Interviewer: The target is a cupin type-2 domain-containing protein from Paludibacter sp., possibly just one domain of it.

Its sequence: MEPFLIDIKPSDSSKLTASSHEGEEFLYVLKGSITVLYGLDEFVLNTGESIYYDSIVEHLVTSANDDPAQVLAVVYTPN

The starting antibody Fv, numbered sequentially along each chain: VH: EVQLQQSGPELVKPGASVKISCKTSGYTFTDRQMYWVKQSLGKSLEWIGGNITNNGLLTYKQFFKGKATLTVDKSSSTAYMELRSLTSEDSAVYYCARRLAPGSPLLGFWGQGTSVTVSS VL: DIVMTQSQKFMSTSVGDRVSVTCKSSQNAGNYIAWYQQKPGQSPKALIYSVSNRASGVPDHFTGSGSGTDFTLTISNVQSADLAEYFCQQMGLLTLTFGGGTKLEIK

The two are predicted to dock like this:
Amino acid sequence: MEPFLIDIKPSDSSKLTASSHEGEEFLYVLKGSITVLYGLDEFVLNTGESIYYDSIVEHLVTSANDDPAQVLAVVYTPN
Amino acid sequence: EVQLQQSGPELVKPGASVKISCKTSGYTFTDRQMYWVKQSLGKSLEWIGGNITNNGLLTYKQFFKGKATLTVDKSSSTAYMELRSLTSEDSAVYYCARRLAPGSPLLGFWGQGTSVTVSS
Amino acid sequence: DIVMTQSQKFMSTSVGDRVSVTCKSSQNAGNYIAWYQQKPGQSPKALIYSVSNRASGVPDHFTGSGSGTDFTLTISNVQSADLAEYFCQQMGLLTLTFGGGTKLEIK
Repeated sequence: MEPFLIDIKPSDSSKLTASSHEGEEFLYVLKGSITVLYGLDEFVLNTGESIYYDSIVEHLVTSANDDPAQVLAVVYTPN
Repeated sequence: EVQLQQSGPELVKPGASVKISCKTSGYTFTDRQMYWVKQSLGKSLEWIGGNITNNGLLTYKQFFKGKATLTVDKSSSTAYMELRSLTSEDSAVYYCARRLAPGSPLLGFWGQGTSVTVSS
Repeated sequence: DIVMTQSQKFMSTSVGDRVSVTCKSSQNAGNYIAWYQQKPGQSPKALIYSVSNRASGVPDHFTGSGSGTDFTLTISNVQSADLAEYFCQQMGLLTLTFGGGTKLEIK
């Protein structure tokens, strides 16, 4: 498992790319708010909230508004 | 009752632009994603684009980038689609449609459609 | 992008019969399949979501089935009011795709 400190910028709608890969991801919001699109579900997370998901399901993470956010990410990638 | 009320028919000349409105009621506008769909006469439905988050992150089908511009006015609960540089191939009925719920693949609510006719 | 194919463009049937409208995706579509009914001059009407769930107010003679790349809308005990065009649809995170449509005619 690998921890990361990630700055989340507001997405540019012209350059959106969804992700899908083996493994699992945990995100904890340190600053601001994020939106997580997971399959067809949408989750809005505020500072101090967290999410855990199977990353093989198509997903995309962006700031929930025009302001950047920051998360602690813990990523499990099999082999 | 959820309602999507679209603006009336448009008859326009080639090269013009048109802006179609979709006024919503019966739900909180920011709680559901809005999609736009084109249907040429006798043809299938074709997705144009929409907001993929409740807070208005937009995406477009590649073909419609540069042709369509989607905007919203949250204070009036109204979505807009502007079509630019119109040609006869843009003649169609255009629908706004709302997703039934998060997690659902279904466009559960549809506007009545706006006919756009481009003629010389 | 995923392609949704409805190979039957026209189907003709009689009141009381069973008819199956088919839809094939170019790749595994999971559960992200919906079906719509459209009568002449009207907006599409939602019928089925998540492969097999009926939308509110949809009669139980409409059933959805399938998995992987092959999906079916079955109309049992066809009524004259079922004269319409039927579309399948797949939704992805960044995309939405419709099938080409199947027009059902009632003899």

Where is the site?

Designer: It spans strands and loops of the target, with exposed hydrophobic residues, Leu16, Leu37, Leu40 and Leu60, alongside acidic Asp41, Glu42 and Glu58. The structures and binding effects I describe all come from computation, not experiment.

Interviewer: Take heavy-chain Pro102→Thr + light-chain Leu93→Ile + Leu94→Trp.

Designer: Pro102 grazes target Leu40 and Asp41. Leu93 packs against target Ala18, Leu37, Glu58, His59 and Leu60, its backbone hydrogen-bonding to Glu58, while Leu94 covers target Leu16, Thr17 and Ala18. Predicted affinity decreases sharply, and no reliable pose emerges. Tryptophan may be too bulky there.

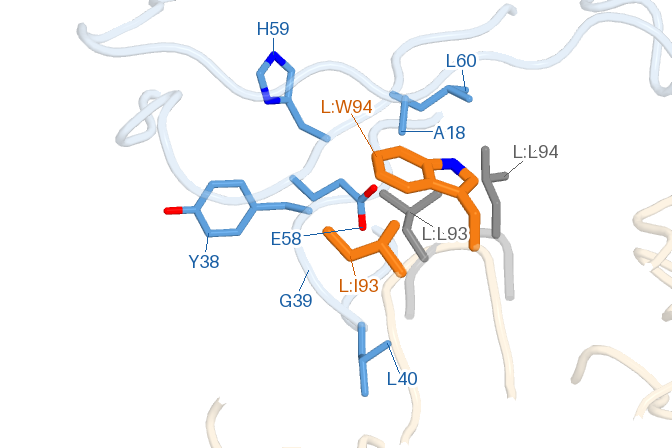
Light-chain Leu93→Ile + Leu94→Trp on the parent's pose near target Ala18, Glu58 and Leu60, with old side chains gray, new ones orange and target residues blue. Only one of the repeated predictions is pictured each time, with dashes for its possible hydrogen bonds; a bond that most other predictions lack is treated as absent in the text.

Interviewer: What about heavy-chain Ile52→Val + light-chain Leu93→Val?

Designer: Both original residues touch target Leu37. The pair is predicted to weaken binding, leaving the pose uncertain. Each valine is a carbon smaller, which could loosen packing around that leucine.

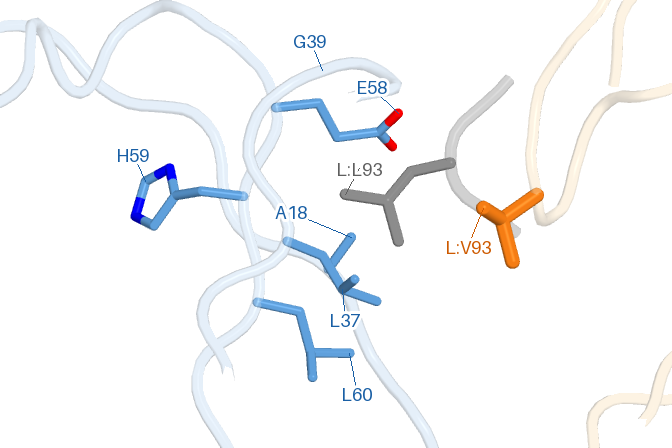
Light-chain Leu93→Val on the parent's pose near target Ala18, Leu37 and Leu60.

Interviewer: And heavy-chain Gln33→His + Pro102→Leu + light-chain Leu93→Ile?

Designer: Gln33 hydrogen-bonds to target Glu42, Pro102 is peripheral, and Leu93 fills the patch around target Leu60. This is computed to be favorable and becomes the parent sequence. His33 keeps the bond, Leu102 packs against Glu42, and Ile93 retains leucine's contacts. Light-chain Leu94 gains target Leu60, though heavy-chain Ile52 loses Leu37 and Thr53 loses Glu42. The new packing may explain the gain, but no change is isolated.

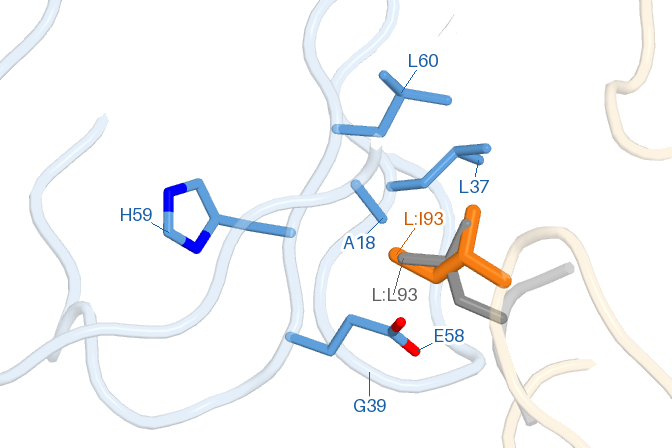
Light-chain Leu93→Ile near target Leu37, Glu58 and Leu60.

Interviewer: How does heavy-chain His33→Ser + Gly103→Arg fare?

Designer: His33 bonds to target Glu42, and Gly103 makes a backbone-to-backbone hydrogen bond with target Leu40. The variant is expected to hurt badly and has no dependable pose. Serine may fall short of the glutamate, and arginine may crowd the close backbone approach that glycine allows.

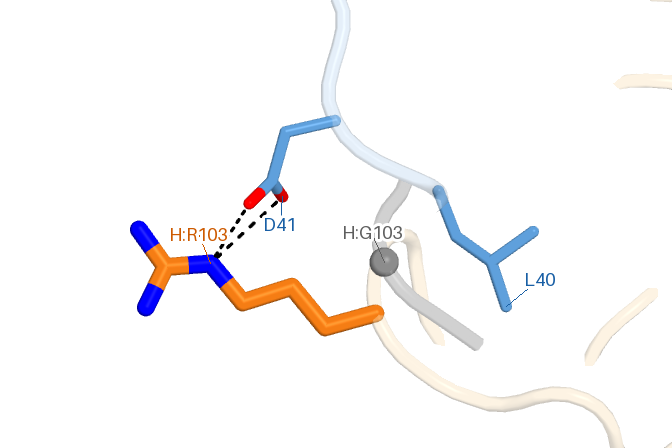
Heavy-chain Gly103→Arg near target Leu40 and Asp41.

Interviewer: Consider light-chain Tyr32→Phe + Ile93→Val.

Designer: Tyr32 lies against target Gly39 and Leu40, and Ile93 against the Leu60 patch. Predicted affinity decreases steeply, with the pose unresolved. Both variants with Val93 lose ground, hinting that it underfills the patch, though neither tests it alone.

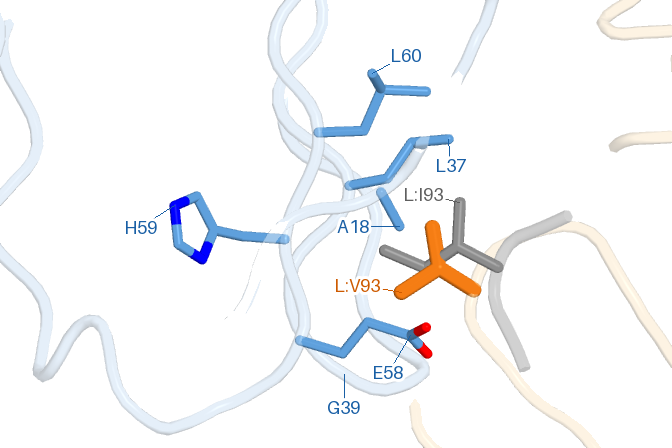
Light-chain Ile93→Val near target Ala18, Leu37 and Leu60.

Interviewer: What happens with heavy-chain Leu57→Pro + Gly103→Thr?

Designer: Leu57 contacts target Leu16, and Gly103 holds the backbone of target Leu40. This is predicted to be strongly deleterious, without a trustworthy pose. Proline could distort CDR-H2, and threonine, like arginine, adds bulk where glycine has none.

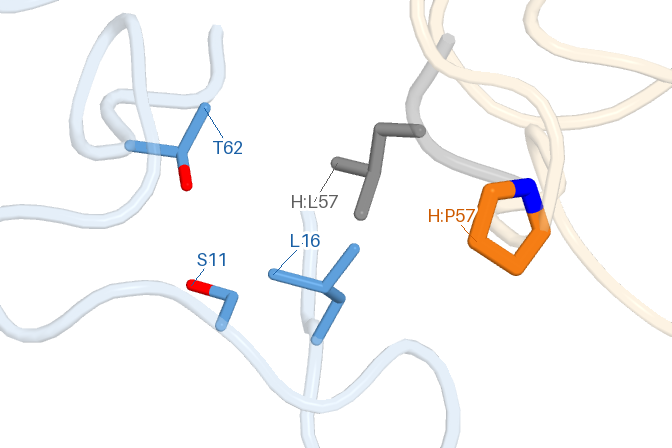
Heavy-chain Leu57→Pro on the parent's pose near target Ser11, Leu16 and Thr62.

Interviewer: And heavy-chain Ile52→Ser + Leu58→Glu + light-chain Leu94→Ile?

Designer: Ile52 now only brushes target Leu16, Leu37 and Glu42. Leu58's backbone bonds to target Ser13, and Leu94 covers target Leu16 through Ala18 and Leu60. The combination is computed to be very unfavorable, and its placement is unclear. Losing two hydrophobic side chains from CDR-H2 might unsettle that loop.

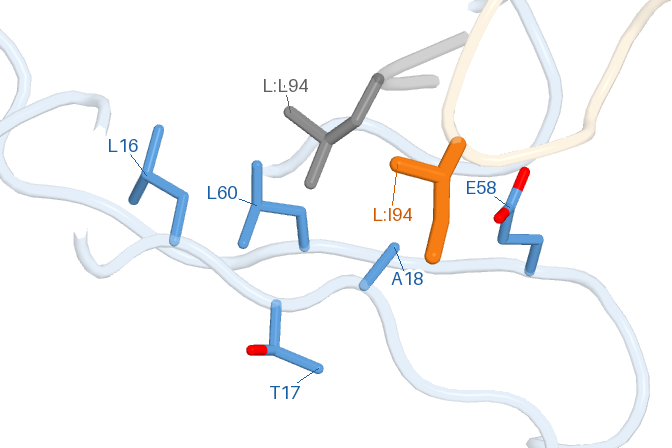
Light-chain Leu94→Ile on the parent's pose near target Leu16, Ala18 and Leu60.

Interviewer: What about heavy-chain Gly108→Ala + light-chain Tyr32→Met?

Designer: Gly108 has no stable contact, while Tyr32 rests on target Gly39 and Leu40. The pair is predicted to strengthen binding and becomes the parent sequence. Met32 keeps Leu40, Ala108 stays off the target, and heavy-chain Ile52 regains target Leu37. Flexible methionine may fit around the leucine better, or alanine may steady CDR-H3.

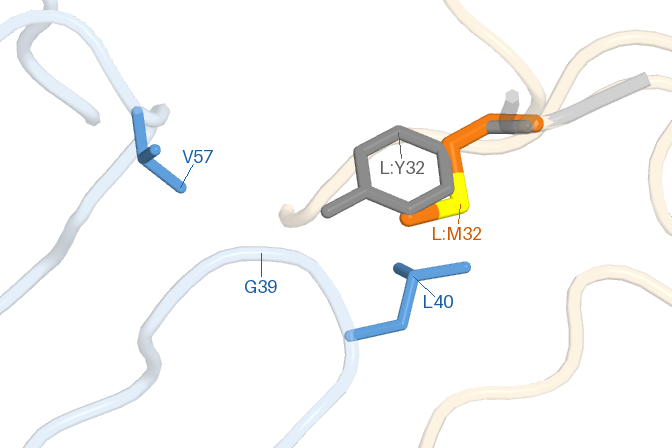
Light-chain Tyr32→Met near target Gly39, Leu40 and Val57.

Interviewer: Take heavy-chain Asn54→Tyr + Leu58→Asn + light-chain Met32→Val.

Designer: Asn54 packs against target Glu42 and bonds to it through its own backbone. Leu58 skims target Ser13 and Leu16, and Met32 touches target Leu40. Predicted affinity decreases greatly, and no convincing pose remains. Valine may lack methionine's reach, while tyrosine could disturb the loop beside Glu42.

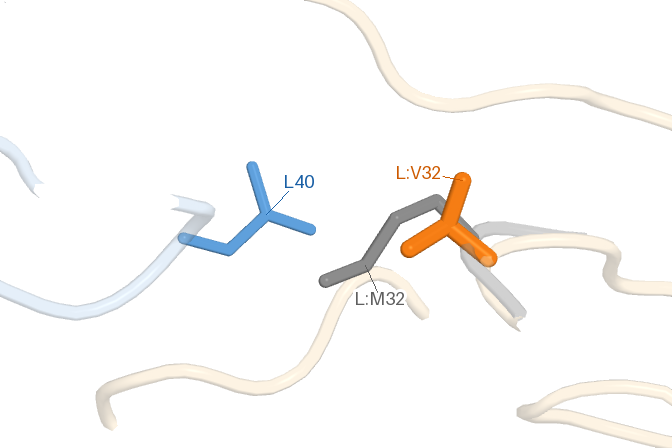
Light-chain Met32→Val on the parent's pose near target Leu40.

Interviewer: How about heavy-chain Ile52→Ser + Asn55→Phe + Pro105→Val?

Designer: Ile52 meets target Leu37, Asn55 lightly touches target Ala64, and Pro105 packs against target Leu40. These changes are expected to hurt severely, with the pose in doubt. Serine offers little hydrophobic surface, and losing proline could loosen CDR-H3.

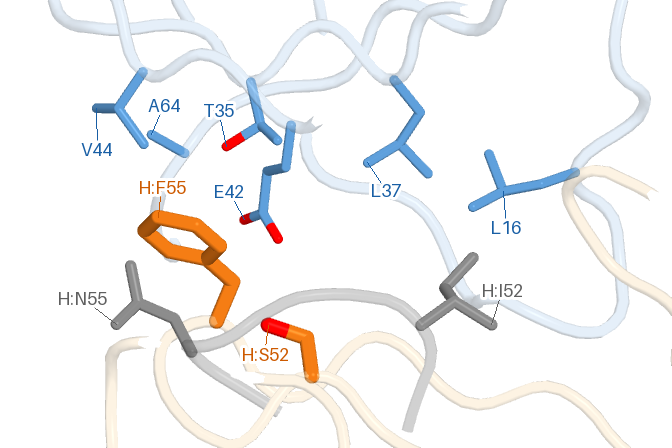
Heavy-chain Asn55→Phe + Ile52→Ser near target Thr35, Leu37 and Ala64.

Interviewer: And heavy-chain Asn54→Tyr + Leu102→His + light-chain Ile93→His?

Designer: Asn54 and Leu102 both contact target Glu42, and Ile93 occupies the Leu60 patch. The variant is predicted to weaken binding greatly and yields no reliable pose. A polar ring probably suits that largely hydrophobic patch poorly, though both Glu42 contacts change too.

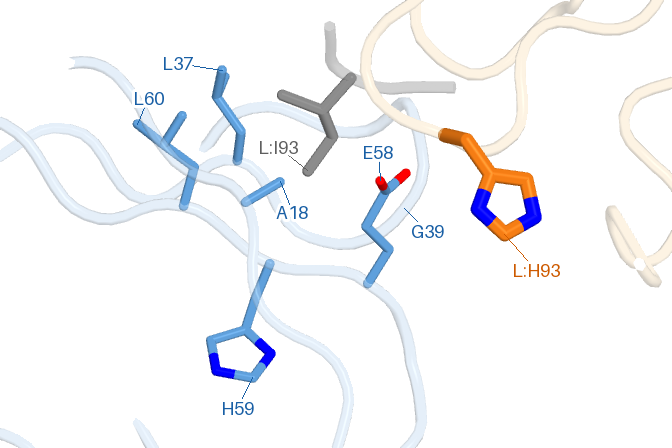
Light-chain Ile93→His on the parent's pose near target Leu37, His59 and Leu60.

Interviewer: Consider heavy-chain Asn54→His + light-chain Ile93→Leu + Leu94→Phe.

Designer: Asn54 engages target Glu42, and the light-chain pair covers the surface from target Leu16 to Leu60. This is computed to be highly unfavorable, with no settled pose. Leu93 makes the same contacts as isoleucine in the starting design, so suspicion falls more on the two new rings.

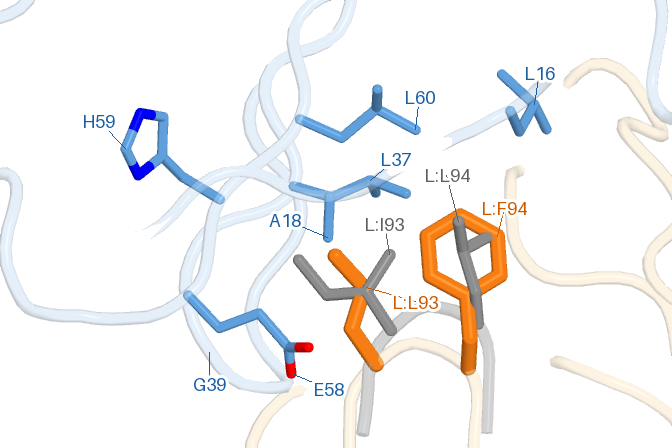
Light-chain Ile93→Leu + Leu94→Phe near target Leu16, Ala18 and Leu60.

Interviewer: What of heavy-chain Asn54→Asp + light-chain Ile93→Leu + Leu94→Thr?

Designer: The same contacts with target Glu42, Leu16 and Leu60 are involved. Predicted affinity decreases sharply, and the pose is again uncertain. Aspartate could repel Glu42, and threonine offers less hydrophobic surface than leucine.

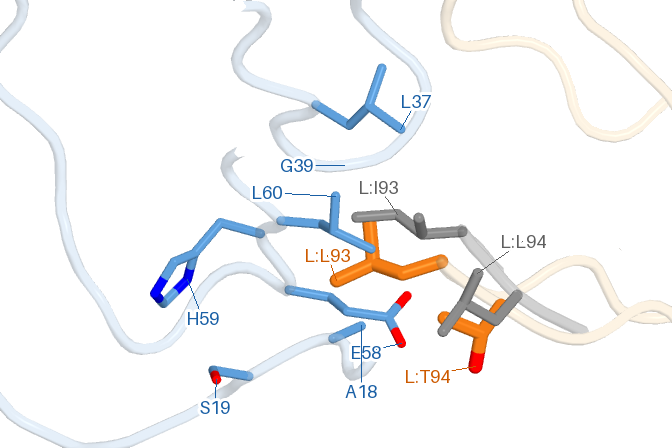
Light-chain Ile93→Leu + Leu94→Thr on the parent's pose near target Ala18, Glu58 and Leu60.

Interviewer: And heavy-chain Leu57→Glu + light-chain Gly92→Asn + Ile93→Glu?

Designer: Leu57 packs against target Leu16, Gly92 grazes target Leu40 and Glu58, and Ile93 sits beside Glu58 and Leu60. The set is predicted to be severely deleterious, lacking a credible pose. It puts two negative charges at hydrophobic contacts, one next to Glu58, which is probably costly.

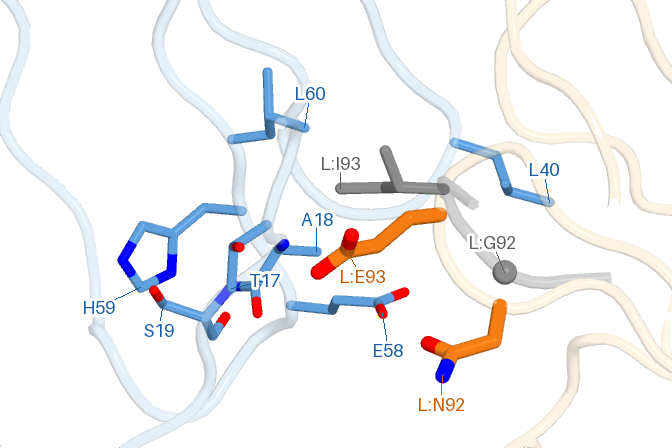
Light-chain Ile93→Glu + Gly92→Asn on the parent's pose near target Leu40, Glu58 and Leu60.

Interviewer: How does heavy-chain His33→Ser + Asn55→Ile + light-chain Met91→Leu do?

Designer: His33 bonds to target Glu42, Asn55 brushes target Ala64, and Met91 packs against target Leu40. It is expected to hurt considerably. Ile55 picks up target Thr35 and Leu91 keeps Leu40, but Ser33 has no lasting contact. Heavy-chain Arg99 loses its hydrogen bond to the Leu40 backbone, heavy-chain Ile52 loses Leu37, and light-chain Leu94 loses Ala18. The added packing apparently cannot offset those losses.

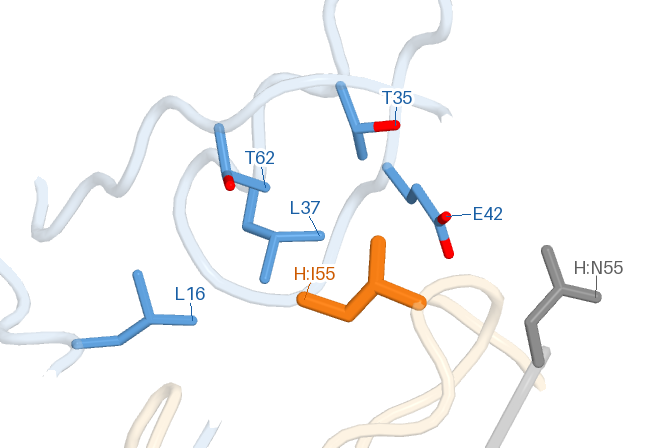
Heavy-chain Asn55→Ile near target Thr35, Leu37 and Glu42, with the parent laid onto the variant's pose.

Interviewer: Take heavy-chain Asn54→Gly + Thr59→Asn + light-chain Gly92→Phe.

Designer: Asn54 contacts target Glu42, Thr59 skims target Ser13 and Leu16, and Gly92 lies near target Leu40 and Glu58. Predicted affinity decreases markedly, without a dependable pose. Glycine gives up side-chain packing on Glu42, and phenylalanine may not fit at 92.

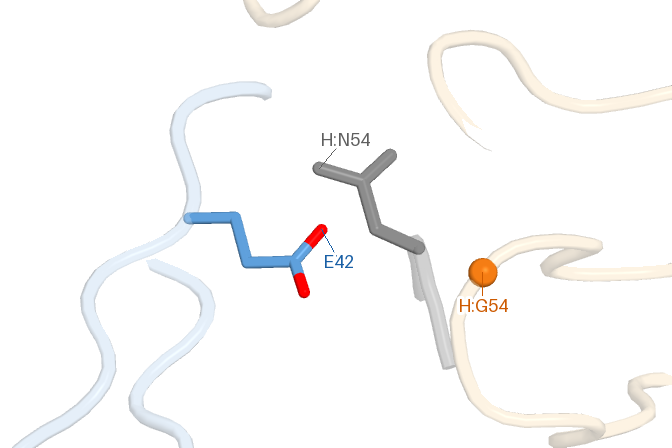
Heavy-chain Asn54→Gly on the parent's pose near target Glu42.

Interviewer: What about heavy-chain Phe29→Ser + light-chain Gly30→Tyr + Gly92→Ser?

Designer: Phe29 and Gly30 make no persistent contact, and Gly92 just reaches target Leu40 and Glu58. This is predicted to be beneficial and becomes the parent sequence. Ser29 and Tyr30 stay off the target, Ser92 still only grazes it, and light-chain Leu94 loses target Ala18. The contacts do not explain the gain.

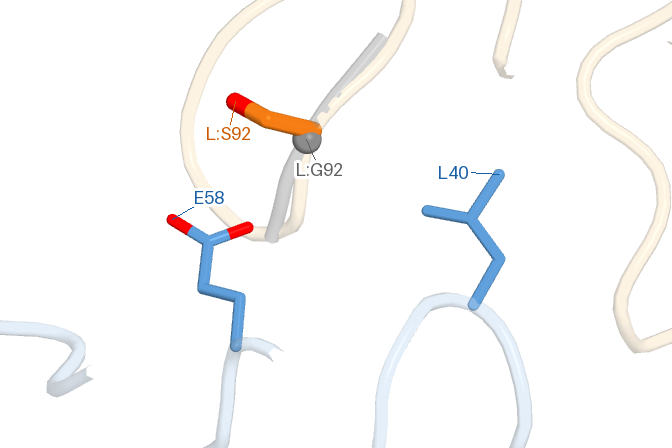
Light-chain Gly92→Ser near target Leu40 and Glu58.

Interviewer: Which design comes out best?

Designer: That one, with heavy-chain Phe29→Ser + Gln33→His + Pro102→Leu + Gly108→Ala and light-chain Gly30→Tyr + Tyr32→Met + Gly92→Ser + Leu93→Ile. Its predicted affinity is far above the start's, though the modelled interface is only moderately certain.

Its sequence: VH: EVQLQQSGPELVKPGASVKISCKTSGYTSTDRHMYWVKQSLGKSLEWIGGNITNNGLLTYKQFFKGKATLTVDKSSSTAYMELRSLTSEDSAVYYCARRLALGSPLLAFWGQGTSVTVSS VL: DIVMTQSQKFMSTSVGDRVSVTCKSSQNAYNMIAWYQQKPGQSPKALIYSVSNRASGVPDHFTGSGSGTDFTLTISNVQSADLAEYFCQQMSILTLTFGGGTKLEIK

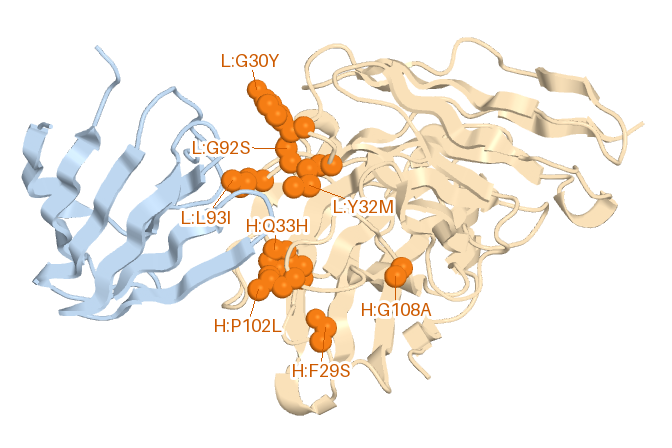
The whole final complex, with the target pale blue, the binder pale orange and side chains that differ from the start as orange spheres.

Interviewer: So what does this target want from a binder?

Designer: The predictions favor aliphatic packing on its leucines: light-chain Ile93 and Leu94 around target Leu60, heavy-chain Ile52 on Leu37, heavy-chain Leu57 on Leu16, and light-chain Met32 and Met91 with heavy-chain Pro105 around Leu40. Heavy-chain Gly103 and Arg99 hydrogen-bond to the Leu40 backbone. Target Glu42 suits a donor with enough reach, such as heavy-chain His33, flanked by Asn54 and Leu102.

They disfavor replacing heavy-chain Asn54, Gly103 or light-chain Leu94, shrinking heavy-chain 33 or 52, and putting valine or polar residues at light-chain 93. Acidic side chains near the target's glutamates also look risky. Every variant combines changes, so these preferences remain inferences.